# Designing a helical minibinder against a Streptomyces polyketide synthase: a residue-by-residue walkthrough

The target is a polyketide synthase from an unclassified Streptomyces, and the sequence shown may be one domain of it.

Target sequence: MSSNIHPHSQEGLEAWLAEQIATHVGVPSGQILPDVDFADHGLESVSAFVLCGDIETYLDLAIEPTAAWDHPTVRALAQYLRGQLDLRDGPELSGLGSAKDHGGAGS

Starting binder sequence: PSAAERFYDLYMENGGDDERVIRRFREEFPQYDEEQAREFVEVLEEYKARGKSPEEILESLEDFQKIIEKKMRR

In silico complex, binder last:
Amino acid sequence: MSSNIHPHSQEGLEAWLAEQIATHVGVPSGQILPDVDFADHGLESVSAFVLCGDIETYLDLAIEPTAAWDHPTVRALAQYLRGQLDLRDGPELSGLGSAKDHGGAGS
Amino acid sequence: PSAAERFYDLYMENGGDDERVIRRFREEFPQYDEEQAREFVEVLEEYKARGKSPEEILESLEDFQKIIEKKMRR
């Protein structure tokens, strides 16, 4: 058993991002290192922009179109996305507490 | 009109002639270099190939414009 990956965990997001980036640059996903800038992997600006759109589709999550430039490594972007998912779903607070409802979590 | 809106119109007026679109765009918006103008072409063509609507394509161009402008503010 090589890894224990949950889809939207930090590790799952890192794995998914590495796979997407590897496809854009034409290398095996194992060559995409989590702390190396996307530009140093050869990811061009248009590919980084398209990646952000693909992230929105994959996670059903609205993100800033600049996200890949603001968080330019697999690890940093996955951390940002994890945080955005937490904001959408809400930390555990009194009140509504619903992680699945969009009405209170994404504001 | 925004640079993204003008780019969209120029592309539709000159479809298939990327070099003319790039030249015309840079004449109207000289703050963009040739590489940046080519990136606008690439974004538009990628989303057009994916079957995105004109409205979605324009929105993507506007978002990409913000990215370019952020880099220029360094």

Every structure and every effect on binding described here was computed, by having a structure prediction model score the interface, and none of it was measured.

## 1. E42, V43 and I67

The working design is, for now, the starting binder. Three swaps go in together: E to N at position 42, V to P at position 43 and I to Q at position 67. On helix 3 of the binder, E42 rests against the target's V46 with the like-charged E44 close by, and V43 sits on V46 and F49. On helix 4, I67 covers a wider patch: F49, P65, T66 and W69.

This design is predicted to weaken binding by a large margin, so the working design stays as it is. The model doesn't settle on a placement for the variant, so no new contacts can be read. A plausible reason is that proline, which fits poorly inside a helix, and a polar glutamine both replace greasy side chains, though the three swaps can't be separated.

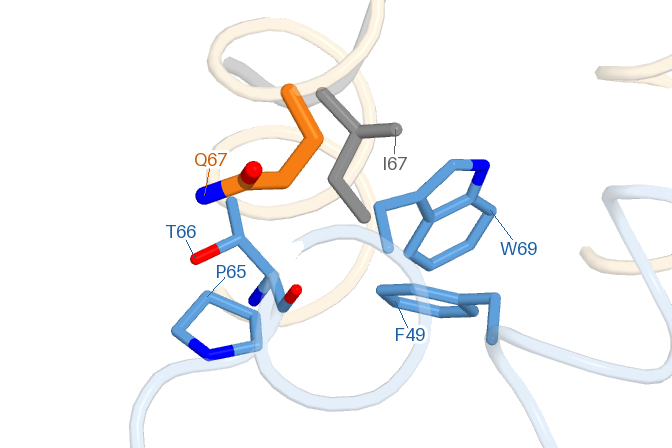
Close-up of I to Q at position 67, laid onto the earlier design's pose, with the old side chain in gray, the new one in orange and the target's F49, P65, T66 and W69 in blue. The close-ups each come from a single predicted structure, whose polar contacts are dashed; some don't hold up in repeat predictions, and the text doesn't count them.

## 2. S60, I67 and K71

All three swaps are on helix 4: S to Q at position 60, I to M at position 67 and K to M at position 71. S60 touches the target's F49, I67 covers F49, P65, T66 and W69, and K71 hydrogen-bonds to S45.

Predicted affinity is higher, and all three swaps are carried forward. M67 now sits on T66 and W69, M71 gives up the hydrogen bond and lies against W69 instead, and Q60 only grazes F49. Nearby, the binder's K70 forms a salt bridge with the target's E64. The likely reason is that two long, flexible, nonpolar methionines suit the broad aromatic face of W69, but the new salt bridge may contribute as well.

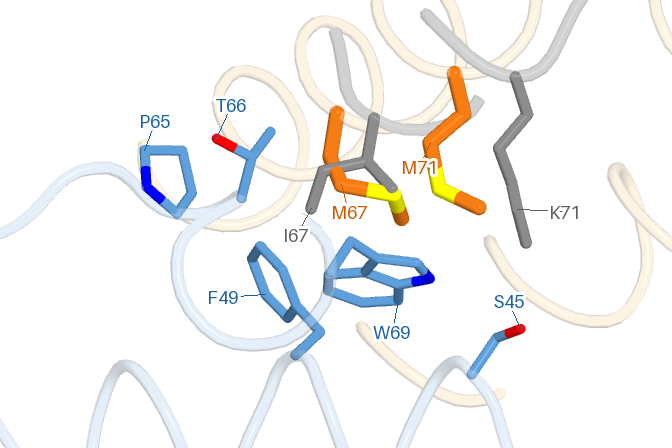
Close-up of I to M at position 67 and K to M at position 71, with the target's S45, F49, P65, T66 and W69.

## 3. E39, E42 and R50

Here the swaps are on helix 3: E to R at position 39, E to R at position 42 and R to L at position 50. E39 and E42 both rest on the target's V46, with E42 near the acidic E44. R50 forms a salt bridge with D54.

The design is predicted to bind far more weakly, and none of the swaps is kept. On charge alone, arginine near E44 might look attractive, yet the set fails and the model gives no dependable new pose. Leucine can't carry the charge that pairs with D54, which may be part of the cost; the arginines may add to it.

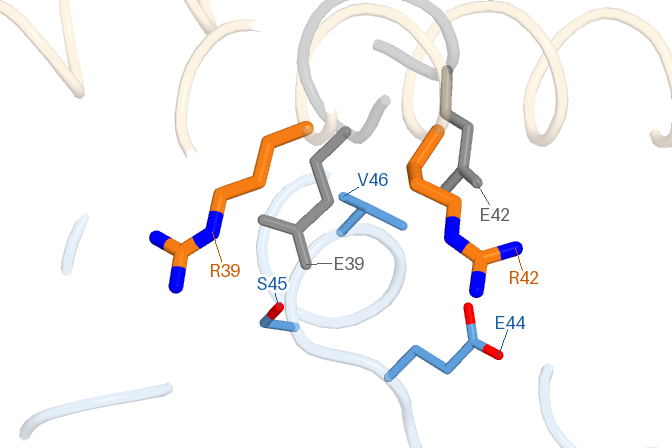
Close-up of E to R at positions 39 and 42, with the target's E44, S45 and V46.

## 4. E39, D63 and M67

The next design combines E to F at position 39, D to Y at position 63 and M to V at position 67. E39 lies on the target's V46, D63 on F49, and M67 on T66 and W69.

Predicted affinity is much lower, and the working design is unchanged. Where the new side chains would go is uncertain. Valine is shorter than methionine and may reach less of the T66 and W69 surface, but two bulky aromatics arrive at the same time, so the blame can't be assigned.

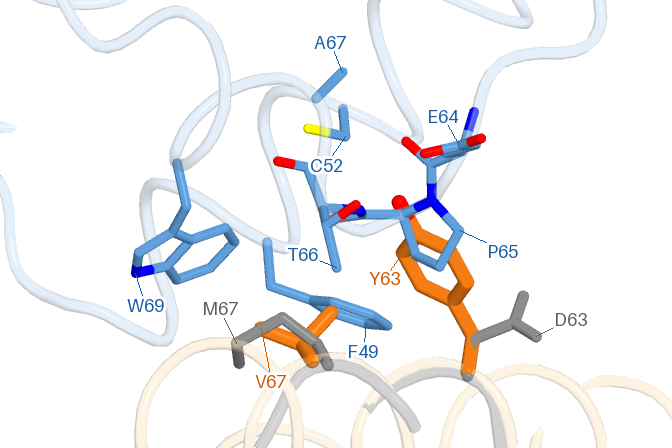
Close-up of M to V at position 67 and D to Y at position 63, laid onto the earlier design's pose, with the target's F49, C52, E64, P65, T66, A67 and W69.

## 5. V43, E46 and F64

This design takes V to R at position 43, E to D at position 46 and F to Y at position 64. V43 sits on the target's V46 and F49, E46 on V50, and F64 on F49.

Binding is predicted to weaken sharply, so all three swaps are dropped. The variant has no interface pose worth trusting. The most natural suspect is the arginine, which puts a charge where a small nonpolar side chain had met V46 and F49, although the other two swaps could also matter.

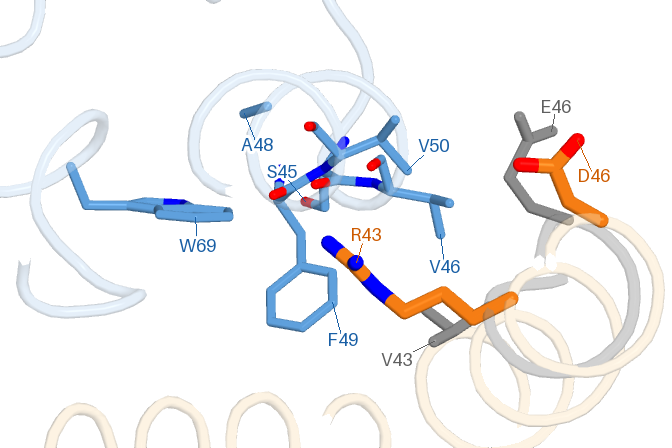
Close-up of V to R at position 43 and E to D at position 46, laid onto the earlier design's pose, with the target's S45, V46, A48, F49, V50 and W69.

## 6. E39, R50 and D63

Two glycines and an aromatic come in: E to G at position 39, R to F at position 50 and D to G at position 63. The residues they replace touch the target's V46 (E39), pair with D54 through a salt bridge (R50) and lie on F49 (D63).

The design is predicted to weaken binding greatly, and the working design stands. The model offers no reliable contacts for the new residues. Glycine has no side chain to cover V46 or F49, and phenylalanine has no charge to offer D54, so each swap plausibly removes something.

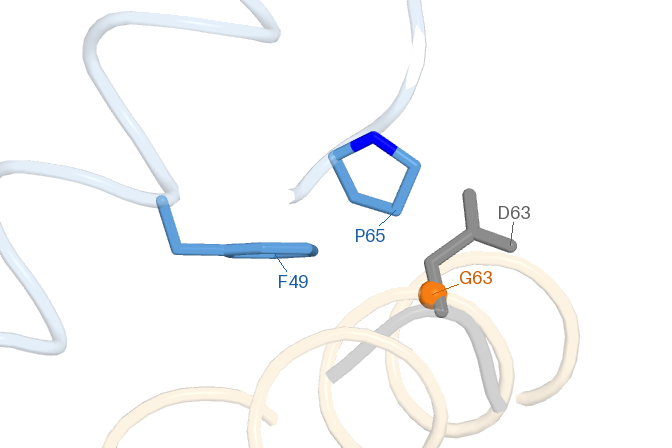
Close-up of D to G at position 63, with the target's F49 and P65.

## 7. V43, Q60 and K70

The swaps are V to M at position 43, Q to Y at position 60 and K to L at position 70. V43 sits on the target's V46 and F49, and Q60 makes only light contact with F49. K70 does two jobs, a salt bridge with E64 and packing against T66.

Predicted affinity falls a long way, and nothing is carried forward. This time the contacts can be read. M43 still covers V46 and F49, Y60 still only grazes F49, and L70 still packs against T66. What disappears is the salt bridge to E64, since leucine is uncharged. That loss is the clearest candidate, though the larger side chains at 43 and 60 could have costs that a contact list doesn't show.

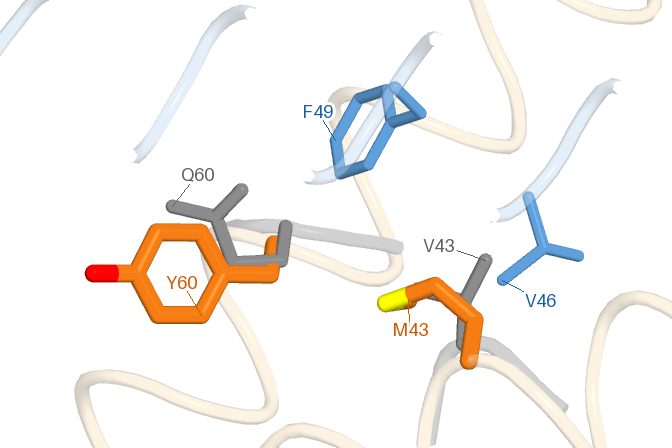
Close-up of V to M at position 43 and Q to Y at position 60, with the target's V46 and F49.

## 8. E46, R50 and M67

This design brings E to D at position 46, R to F at position 50 and M to A at position 67. E46 rests on the target's V50, R50 pairs with D54, and M67 covers T66 and W69.

It is predicted to bind far more weakly, leaving the working design in place. The new contacts can't be read with confidence. Alanine is much smaller than methionine and would leave T66 and W69 less covered, while the charge facing D54 is lost too; either could account for the drop.

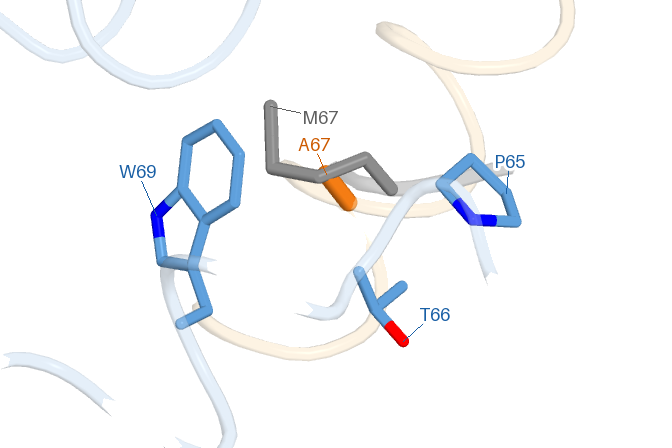
Close-up of M to A at position 67, with the target's P65, T66 and W69.

## 9. E42, R50 and K70

Three charged residues are replaced: E to V at position 42, R to H at position 50 and K to V at position 70. E42 lies on the target's V46 near the like-charged E44, R50 pairs with D54, and K70 pairs with E64 while packing against T66.

Predicted affinity is much lower, and the swaps are discarded. V42 keeps its contact with V46 and removes the like charge, but that doesn't rescue the design. H50 holds no steady contact, V70 makes only slight contact with T66, and the binder's unchanged V43 loses its touch on V46. With both salt bridges gone, weaker charge pairing is the likely explanation.

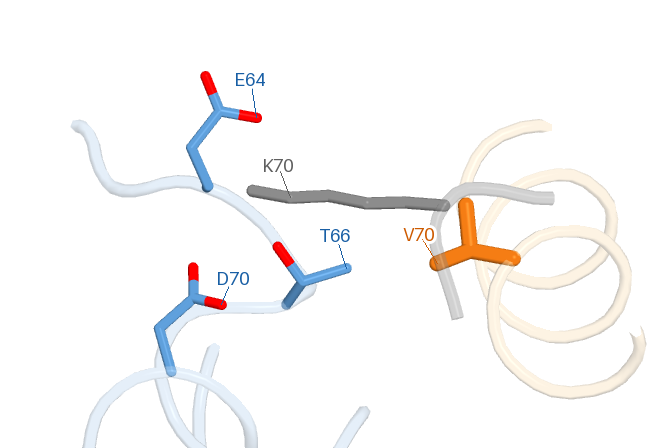
Close-up of K to V at position 70, with the target's E64, T66 and D70.

## 10. Y47, Q60 and F64

Here Y to F at position 47 is combined with Q to F at position 60 and F to N at position 64. In the working design Y47 packs against the target's V50, Q60 brushes F49, and F64 sits squarely on F49.

The result is a large predicted loss of binding, and the working design doesn't change. No trustworthy pose emerges. Asparagine is smaller and polar, a poor substitute for an aromatic ring against F49, so position 64 is a reasonable suspect, but the trial doesn't isolate it.

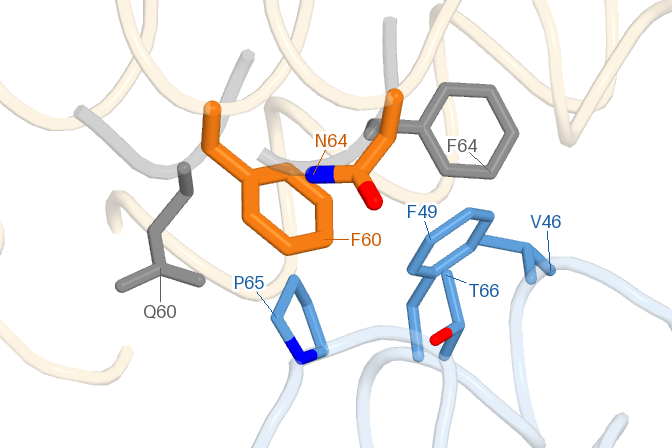
Close-up of F to N at position 64 and Q to F at position 60, with the target's V46, F49, P65 and T66.

## 11. E27, E35 and D63

Two of these swaps lie away from the target: E to R at position 27 on helix 2 and E to R at position 35 on helix 3, neither with a steady contact. The third, D to L at position 63, replaces an acid that lies on the target's F49.

This design is predicted to strengthen binding, and all three swaps join the working design. L63 still packs on F49, while R27 and R35 still touch nothing steadily. A nonpolar leucine should suit a phenylalanine better than a charged aspartate does, which is the simplest reading, but the two arginines came along and their share is unknown.

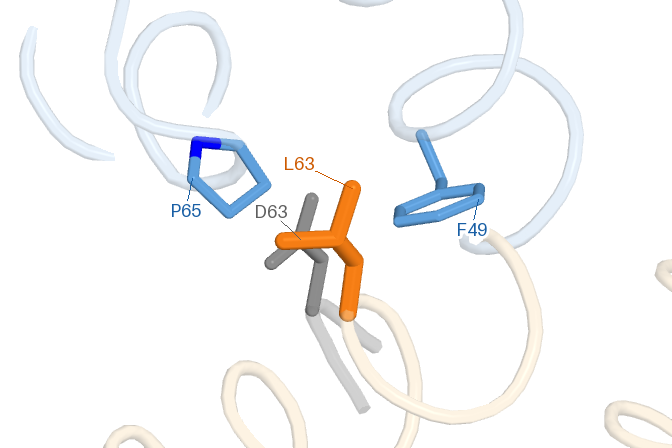
Close-up of D to L at position 63, with the target's F49 and P65.

## 12. P1, L44 and Q60

The swaps are P to S at position 1, L to T at position 44 and Q to M at position 60. P1 and L44 have no steady contact with the target, and Q60 just grazes F49.

Predicted affinity is lower, plainly though not drastically, so the working design is retained. Yet the contacts look richer: M60 packs on F49, Y47 also reaches F49, and L63 gains P65. The contacts therefore don't explain the result. One possibility is that threonine, more polar than leucine, disturbs the binder itself at position 44.

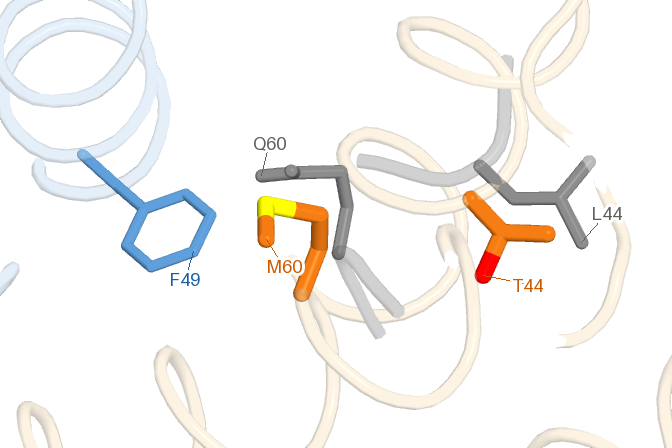
Close-up of Q to M at position 60 and L to T at position 44, with the target's F49.

## 13. R50, Q60 and M71

This design has R to N at position 50, Q to M at position 60 and M to H at position 71. R50 forms the salt bridge with the target's D54, Q60 brushes F49, and M71 lies on T66 and W69.

It is predicted to weaken binding severely, and none of it is kept. The model leaves the new side chains without a dependable position. Asparagine is neutral and can't replace arginine's charge opposite D54, which probably hurts; histidine in place of methionine may hurt as well.

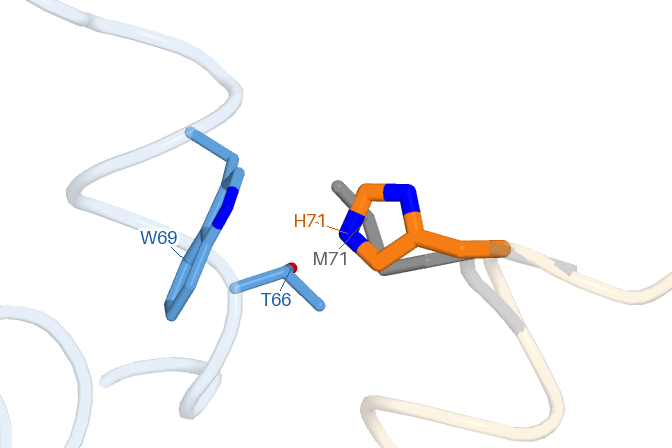
Close-up of M to H at position 71, laid onto the earlier design's pose, with the target's T66 and W69.

## 14. R24, E46 and K66

The swaps are R to K at position 24 on helix 2, E to V at position 46 on helix 3 and K to I at position 66 on helix 4. Only E46 meets the target, where it packs on V50.

Predicted affinity is higher, and the three swaps are carried forward. V46 of the binder still packs on V50, K70 now also packs against T66, and positions 24 and 66 remain without steady contacts. Matching a nonpolar valine to a nonpolar valine is a sensible explanation, but the swaps away from the interface could have helped too.

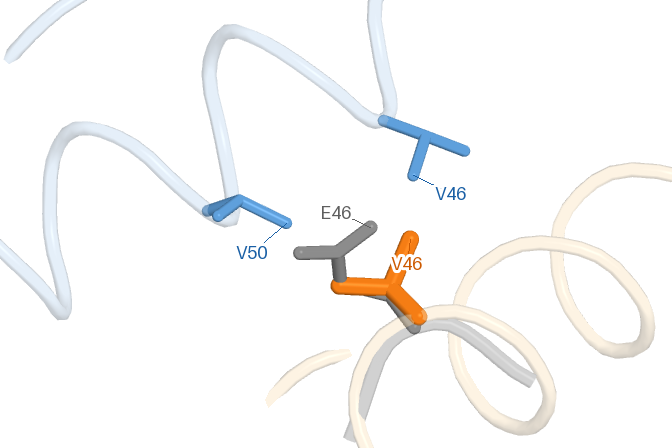
Close-up of E to V at position 46, with the target's V46 and V50.

## 15. Q60, F64 and K70

All on helix 4, the swaps are Q to N at position 60, F to P at position 64 and K to S at position 70. Q60 lightly touches the target's F49, F64 packs on F49, and K70 pairs with E64 and lies against T66.

The design is predicted to bind far more weakly, so the working design stays. Its new contacts are unresolved. Proline tends to break a helix and also removes the aromatic ring, while serine has no charge for E64; both probably count against it.

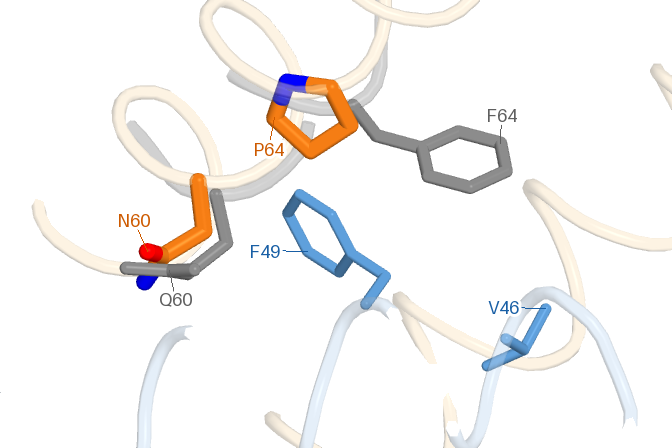
Close-up of F to P at position 64 and Q to N at position 60, laid onto the earlier design's pose, with the target's V46 and F49.

## 16. E42, R50 and M67

This design swaps E to Q at position 42, R to T at position 50 and M to Q at position 67. E42 sits on the target's V46 near E44, R50 pairs with D54, and M67 covers P65, T66 and W69.

Predicted affinity drops steeply, and the swaps are rejected. No confident placement is available. Neutral threonine gives up the charge opposite D54, and glutamine brings polarity to a largely nonpolar patch, so there are two likely causes and no way to divide them.

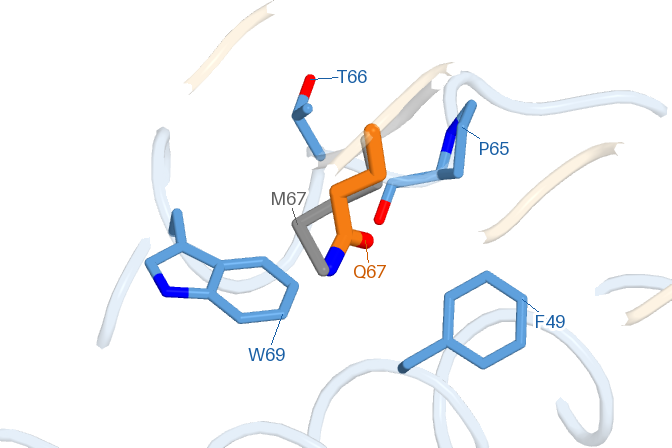
Close-up of M to Q at position 67, with the target's F49, P65, T66 and W69.

## The best design and what this target wants

The best design overall is the working design as it stood after trial 14, carrying the swaps from trials 2, 11 and 14. Its predicted affinity is far higher than that of the starting binder.

Final binder sequence: PSAAERFYDLYMENGGDDERVIRKFRREFPQYDERQAREFVEVLEVYKARGKSPEEILEQLELFQIMIEKMMRR

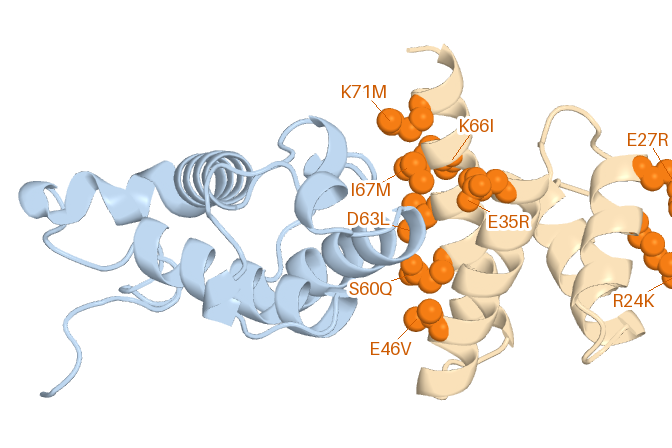
The whole final complex, with the target in pale blue, the binder in pale orange and the side chains that differ from the start shown as orange spheres.

The predictions favor a nonpolar core edged with well-placed positive charge. On helix 4, positions 67 and 71 face W69 and its neighbors, and methionine at both is the favored pair. Glutamine at 67 fails from either starting residue, and valine, alanine and, at 71, histidine also sit in failing sets. Leucine at 63 and phenylalanine at 64 cover F49; tyrosine, asparagine and proline at 64 all come with large predicted losses.

On helix 3, V43 is best left alone, since proline, arginine and even methionine there appear in much weaker designs. Valine at 46 suits V50, whereas aspartate appears only in failures. E39 and E42 are less intuitive: no replacement tried is kept, including those that remove the like charge near E44, so the predictions favor keeping both without saying why.

Charge matters at the edges. R50 faces D54, and every design that replaces it is predicted to be far weaker. K70 faces E64, and leucine, valine and serine there fare no better. In the final model R74 also pairs with D70, though no swap tests it.

The things to avoid are polar or shortened side chains over W69, proline within the contacting helices, and neutral residues opposite D54 and E64. Because the swaps came in threes, these are well-supported suspicions about single positions rather than isolated effects.